Q: What chemical problem does this site pose?

A: The target, a SpoVT-AbrB domain-containing protein from Candidatus Gracilibacteria, presents a helix and nearby loops where greasy side chains sit among lysines and acids. An antibody must cover the former without stranding the charges. All structures here are computed, and every change in binding is a model's judgment of the interface, not a measurement.

Q: Here are the sequences, each chain numbered sequentially rather than by an antibody scheme.

Target: MSKDLNLKIYGLTTVGAKGQVIIPKELRNDLNVKVGVEFKVFLVEKVAFGILEKNKIKKPKSILELENYGDINIGTKFQFVIPSNIRKKLNINPGDSLIVIGKGGKGIGFIKNDKIEYLLDFIKKQTM

Starting Fv: VH: QVQLQESGPGLVAPSQSLSITCTVSGFSLTNSAINWVRQPPGKGLEWLGMINMYGGTAYNSALKSRLSISKDNSKSQVFLKMNSLHTDDTARYYCARAIFHPMKYWGQGTTVTVSS VL: DIVLTQSPASLSASVGETVTITCRASGNIRKFLAWYQQKQGKSPQLLVYYTSELADGVPSRFSGSGSGTQYSLKINSLQPDDFGSYYCQHSLKFPYTFGGGTKLEIK

Predicted structure:
């Protein structure tokens, strides 16, 4: 129950030349992420994006506003291409680093370093 | 669609207590914090307090001794209670949903007049 | 408690002008600052959060900036619909506080 509300920082991922990122190994293991599984991609409050496995989406519960941006597949190296409209909205460019966050064994979030403090502080105040 | 609506007594005598109800729809109080803000006629906004998803609260320092915020998750209602009213407590009272943004979704507000 | 001082308290400007409203904090608020617009008779509406992030549906002629104790809201190419009151608000720590407001009147 409380595990579904806990956030864990899994480190950094670097945006590749085609706008792709790799899911960190510890996160893949913790969330049992498999190659070829489809995910829905969400814009999160104009500061981050997240992915949630398609077969787990009925009515996602979130303290954050989510805007659906379609589907992605996890490649053989646990990579996916960030949708171009998300990259434009969040000003994500090749070479950028994103902080990778797991949420309670359900979703995976990606946020630029200069926005992480705001997000974590907001969540802390929601759960204090 | 996210909605908040305040309901209060309208007119209250000094020294009495104020109770305002914020009824929400389109989201769950178990996933969101609610802030209370008031605005005296012709004046600025004043933050009163908040209640988070777990029932934790924080209050305006000057008003803390007179304020109480509580909620009923099953009824989708948040309650503001203020004791020992003064005429200076005359204001429009708002509830607002804070999620990622500080206060993105606001109710229409309810006017409370404190007068003998 | 963090005190926010807005200036000017009021101003008048013509359509098409650019205006800047400032908000000074009594201590470092580390960019935890939002701006709200309130049109007469209406509820406040969020314009900007975390100093410079525009809320959904807010025109790009609005922009926020600042750091530390000094913050500003800039409105380019002022439109008739922009008149009303503007408030800054910090969310560094509880209690949250608002600035005193800036009333913007269109000439």
């Amino acid at each position: 129950m409380s595990k579904d509300l806990n956030l864990k920082i899994y480190g950094l991922t670097t945006v590749g030349a085609k706008g792709q990122v790799i899911i960190p190994k510890e996160l893949r293991n913790d969330l049992n992420v498999k190659v070829g599984v489809e995910f829905k991609v969400f814009l999160v409050e104009k500061v981050a994006f997240g992915i949630l496995e398609k077969n787990k989406i009925k009515k996602p519960k979130s303290i954050l506003e989510l805007e659906n941006y379609g589907d992605i597949n996890i490649g053989t190296k646990f990579q996916f291409v960030i949708p171009s409209n998300i990259r434009k909205k969040l000003n994500i460019n090749p070479g950028d680093s994103l902080i990778v966050i797991g949420k309670g064994g359900k979703g995976i979030g990606f946020i630029k370093n200069d926005k992480i403090e705001y997000l974590l502080d907001f969540i802390k105040k929601q759960t204090m | 669609q996210v909605q908040l609506q305040e309901s209060g007594p309208g007119l209250v005598a000094p020294s009495q207590s104020l109770s305002i109800t914020c009824t929400v729809s389109g989201f769950s109080l178990t996933n969101s914090a609610i802030n209370w803000v008031r605005q005296p006629p012709g004046k600025g906004l004043e933050w009163l307090g908040m209640i988070n998803m777990y029932g934790g609260t924080a209050y305006n320092s000057a008003l803390k001794s007179r304020l109480s915020i509580s909620k009923d998750n099953s009824k989708s209602q948040v309650f503001l209670k203020m004791n020992s009213l003064h005429t200076d407590d005359t204001a429009r009272y708002y509830c607002a949903r804070a999620i990622f943004h500080p206060m993105k979704y606001w109710g229409q507000g309810t006017t409370v007049t404190v007068s003998s | 408690d963090i005190v926010l001082t807005q200036s000017p308290a009021s101003l008048s400007a013509s359509v098409g002008e650019t205006v800047t409203i400032t908000c000074r904090a009594s201590g470092n608020i580390r960019k935890f600052l939002a701006w709200y617009q309130q049109k007469q008779g209406k509820s406040p509406q969020l314009l900007v959060y975390y100093t410079s992030e525009l809320a959904d549906g807010v025109p790009s002629r609005f922009s926020g900036s600042g750091s530390g104790t000094q913050y500003s809201l800039k409105i380019n190419s002022l439109q008739p619909d922009d008149f009303g009151s503007y408030y800054c608000q910090h969310s560094l720590k509880f209690p949250y506080t608002f600035g005193g407001g800036t009333k913007l009147e269109i000439k």

How does heavy-chain Y54W + F100Y affect predicted binding?

A: Negative. These mutations enlarge aromatics in CDR-H2 and CDR-H3. Neither this candidate nor the start docks convincingly, so contacts cannot explain the drop. The start remains the incumbent.

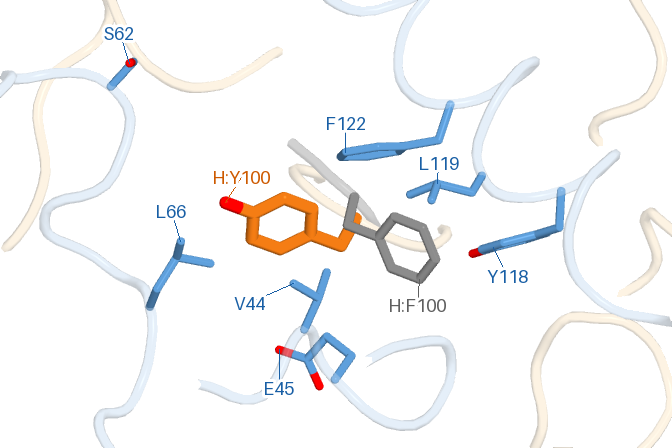
Heavy-chain F100Y near target Glu45, Tyr118 and Phe122, with the old side chain gray, the new one orange and target residues blue. Only one of the repeated predictions is pictured each time, with dashes for its possible hydrogen bonds; some don't hold up in repeat predictions, and the text doesn't count them.

Q: What would you expect from heavy-chain A58L + light-chain A55I?

A: Weaker binding, likely. Alanines in CDR-H2 and CDR-L2 become bulkier and greasier, but the binder's placement stays uncertain.

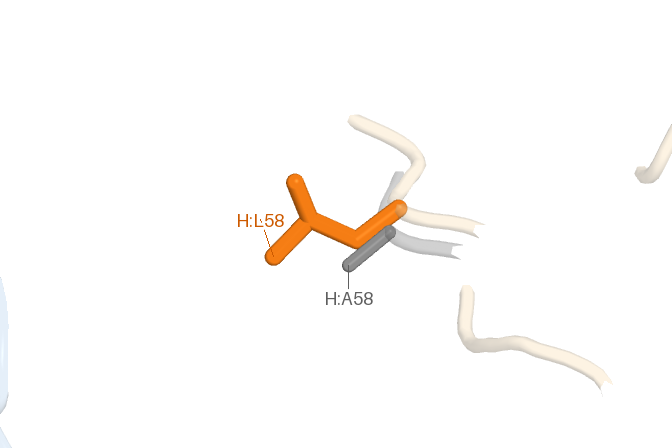
Heavy-chain A58L, with the old binder laid onto the new pose and no target residue close enough to draw.

Q: Suppose heavy-chain Y54F + light-chain F32L were present. Would the binder be poorer?

A: Yes, poorer in the prediction. CDR-H2 loses a hydroxyl and CDR-L1 a ring, with no dependable contacts to say which matters.

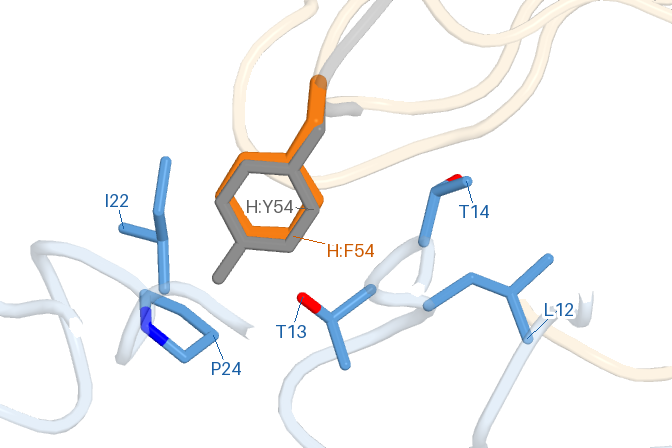
Heavy-chain Y54F near target Thr13, Ile22 and Pro24, with the old binder laid onto the new pose.

Q: Which way does heavy-chain A98G shift affinity?

A: Downward, by prediction. Glycine might loosen CDR-H3, but without a reliable complex that is a guess.

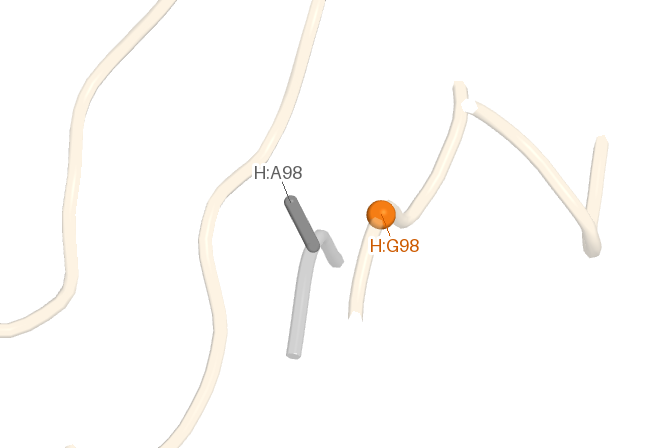
Heavy-chain A98G, with no target residue within drawing range.

Q: Is light-chain F94I + Y96W an upgrade or a downgrade?

A: A predicted downgrade. CDR-L3 trades one ring for a branched side chain and enlarges another, and the docking remains unresolved.

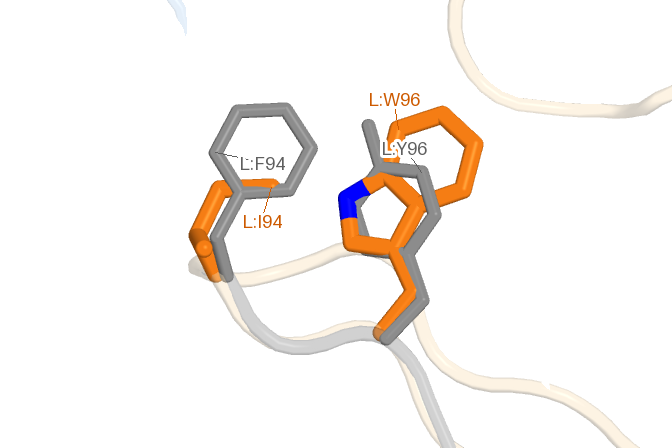
Light-chain F94I + Y96W, with the old binder laid onto the new pose and no target residue nearby.

Q: What is the modelled effect of light-chain R30H + Y49H?

A: Negative. Histidines replace a positive charge in CDR-L1 and a framework tyrosine. No trustworthy contacts reveal the cause.

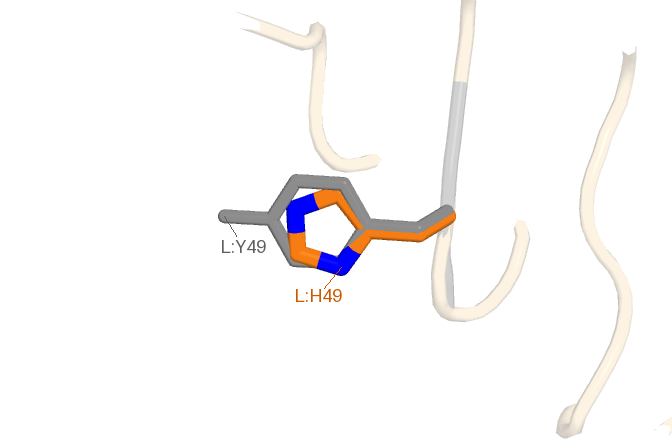
Light-chain R30H + Y49H seen at position 49, with the old binder laid onto the new pose and no target residue nearby.

Q: What should we expect with heavy-chain S32F?

A: Expect weaker binding, probably. A large ring replaces a small polar group in CDR-H1, and the binder still does not settle onto the target.

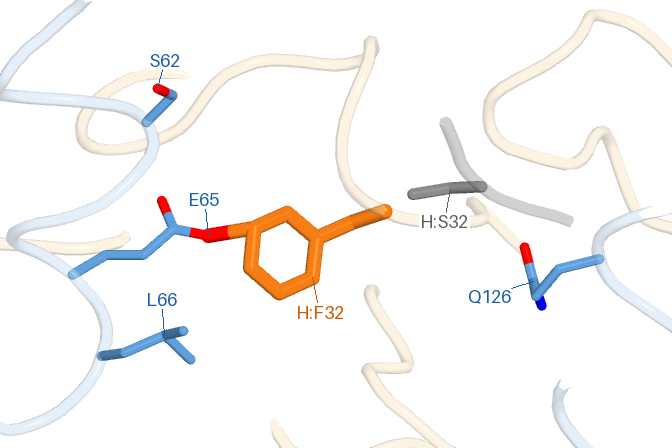
Heavy-chain S32F beside target Ser62, Glu65, Leu66 and Gln126.

Q: Suppose we had light-chain R30P + Y50Q. Would the binder be poorer?

A: Yes, the model suggests so. CDR-L1 swaps a charge for a rigid proline and CDR-L2 loses an aromatic, again without an interpretable interface. The incumbent is still the start.

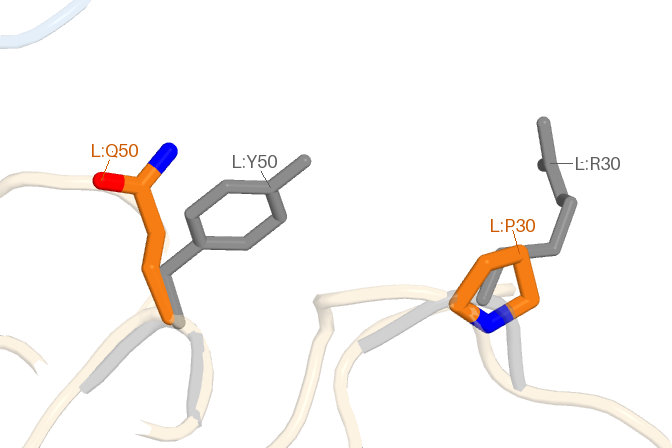
Light-chain R30P + Y50Q, with the old binder laid onto the new pose and no target residue in range.

Q: Predict the direction in which light-chain L92F shifts affinity.

A: Upward; predicted affinity rises. A credible complex appears, in which the backbone of this CDR-L3 residue hydrogen-bonds to target Lys125. Leucine has the same backbone, so the ring presumably helps indirectly, perhaps by positioning the loop. This candidate becomes the incumbent.

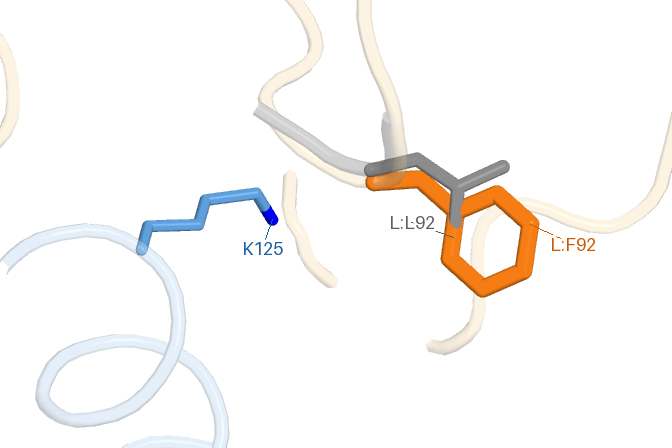
Light-chain L92F beside target Lys125.

Q: Is heavy-chain H101I + light-chain F32N an upgrade or a downgrade?

A: A large predicted downgrade. In the incumbent, heavy-chain His101 in CDR-H3 hydrogen-bonds to target Glu45, while light-chain Phe32 lies against target Glu117, Tyr118 and Asp121. Isoleucine's side chain cannot make that bond, and asparagine offers less surface for covering the helix. Either loss could explain why the docking becomes unreliable. Both mutations are dropped.

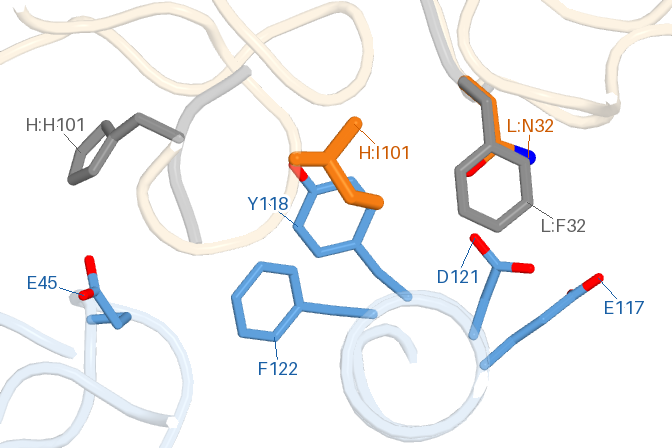
Heavy-chain H101I + light-chain F32N, laid onto the earlier pose beside target Glu45, Glu117, Tyr118, Asp121 and Phe122.

Q: How does heavy-chain M53I + F100L affect predicted binding?

A: Positive, and strongly so. In CDR-H2, Ile53 keeps methionine's contacts with target Ile63 and Gln126, reaches Thr127, and adds a backbone-to-backbone hydrogen bond with Gln126. In CDR-H3, Leu100 still touches target Glu45, Val47 and Phe122, and its backbone still bonds to Tyr118, though it gives up phenylalanine's packing against Tyr118 and Leu119.

Elsewhere, heavy-chain Ile99 meets target Glu45, while heavy-chain His101 and light-chain Tyr50 hydrogen-bond to the target backbone at Tyr118 and Asp114, respectively. Light-chain Tyr49 leaves target Tyr118. Compact, branched side chains may let the loops seat better, but neither mutation can be credited alone. Both join the incumbent.

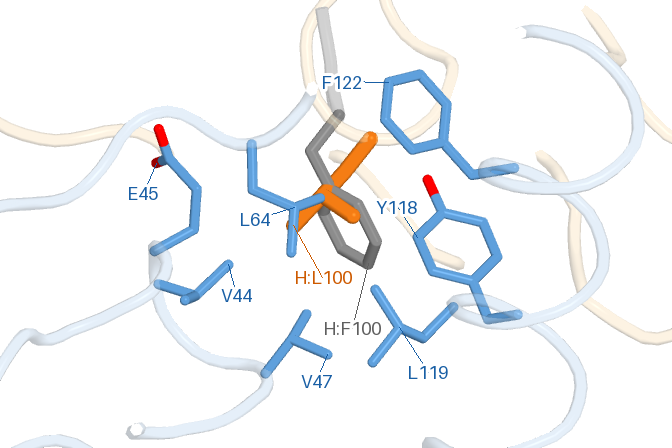
Heavy-chain M53I + F100L seen at position 100, among target Glu45, Val47, Tyr118, Leu119 and Phe122.

Q: What would you expect from heavy-chain A33Q + light-chain F94T?

A: Expect much weaker binding. Heavy-chain Ala33 in CDR-H1 bonds through its backbone to target Gln126, and light-chain Phe94 rests on target Lys125 and Met128. Glutamine may crowd that close approach, or threonine may cover those long side chains poorly. The candidate has no reliable placement, and the incumbent stays.

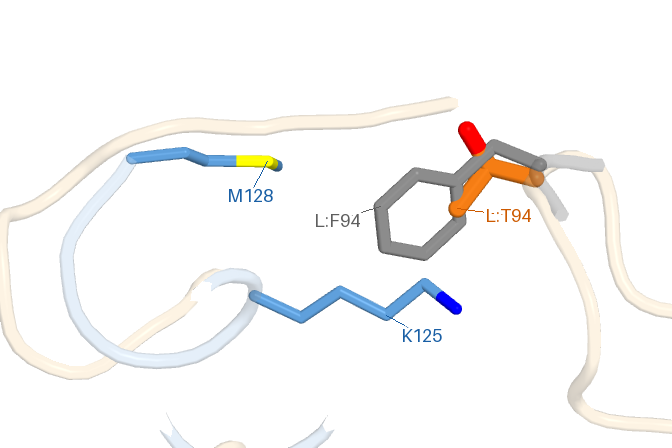
Heavy-chain A33Q + light-chain F94T seen at position 94, laid onto the earlier pose beside target Lys125 and Met128.

Q: Suppose heavy-chain N52I + I53R were present. Would the binder be poorer?

A: Yes, far poorer in the prediction. In CDR-H2, Asn52 hydrogen-bonds to the target backbone at Lys125 and Met128, which an isoleucine side chain cannot do. Arginine puts a long, charged group where Ile53 nestles against target Ile63, Gln126 and Thr127. Either might unseat the loop. The docking turns uncertain, and neither mutation is kept.

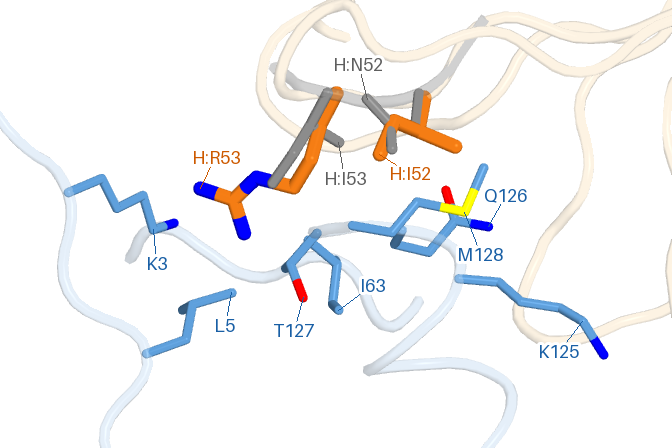
Heavy-chain N52I + I53R, laid onto the earlier pose near target Ile63, Lys125, Gln126, Thr127 and Met128.

Q: Which way does heavy-chain Y54K + light-chain Y96Q shift affinity?

A: Upward, the model predicts. Heavy-chain Lys54 keeps tyrosine's contact with target Thr127 but loses its hydrogen bond to the backbone of Lys3. Light-chain Gln96 only grazes target Lys125, which tyrosine packed against. These losses do not explain the gain, though they suggest that neither ring is essential. The pair is kept.

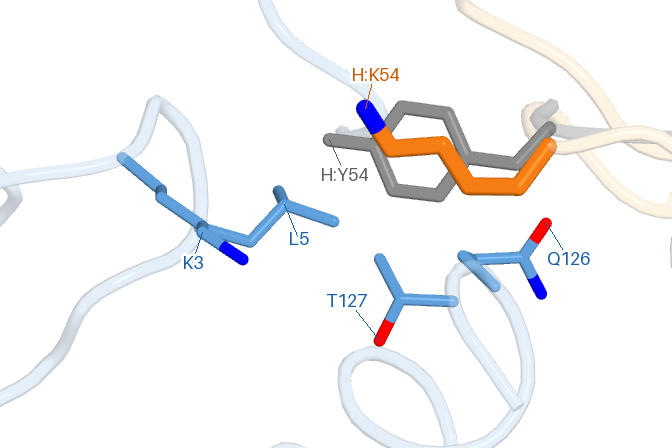
Heavy-chain Y54K + light-chain Y96Q seen at position 54, near target Lys3, Leu5, Gln126 and Thr127.

Q: Which design is best overall?

A: This incumbent, carrying heavy-chain M53I + Y54K + F100L and light-chain L92F + Y96Q. Its predicted binding is far better than the start's, and its modelled interface is confident.

Final Fv: VH: QVQLQESGPGLVAPSQSLSITCTVSGFSLTNSAINWVRQPPGKGLEWLGMINIKGGTAYNSALKSRLSISKDNSKSQVFLKMNSLHTDDTARYYCARAILHPMKYWGQGTTVTVSS VL: DIVLTQSPASLSASVGETVTITCRASGNIRKFLAWYQQKQGKSPQLLVYYTSELADGVPSRFSGSGSGTQYSLKINSLQPDDFGSYYCQHSFKFPQTFGGGTKLEIK

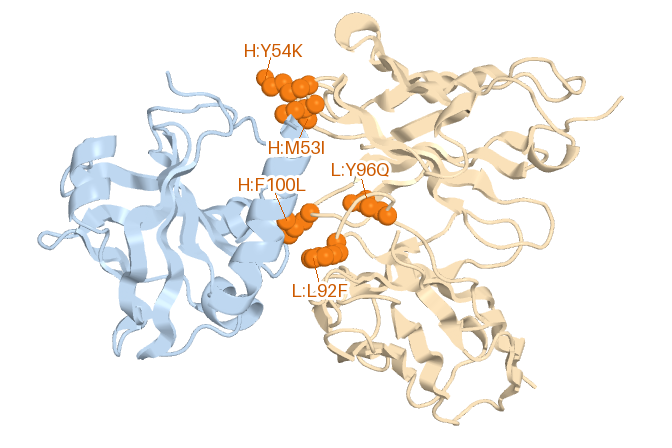
The final complex, with the target pale blue, the binder pale orange and side chains differing from the start as orange spheres.

Q: What does this target want from a binder?

A: The predictions favor branched hydrophobics at heavy-chain 53, against target Ile63, and at heavy-chain 100, against target Val47, Tyr118, Leu119 and Phe122 in the final model. They favor hydrogen-bonding side chains at heavy-chain 52 and 101, which engage the target's backbone, a small residue at heavy-chain 33, and aromatics at light-chain 32, 92 and 94. Heavy-chain 54 and light-chain 96 tolerate flexible, polar replacements.

Complementary charges complete the modelled interface. Heavy-chain Arg97 pairs with target Glu65, heavy-chain Lys104 with Glu45 and Glu65, light-chain Arg30 with Glu117, and light-chain Glu53 with Lys115. Light-chain Asp56 near target Glu67 remains a possible repulsion.

The predictions argue against making the polar anchors greasy, shrinking the rings at light-chain 32 and 94, enlarging heavy-chain 33 or charging heavy-chain 53. Those warnings come from paired mutations, so each individual one remains an inference.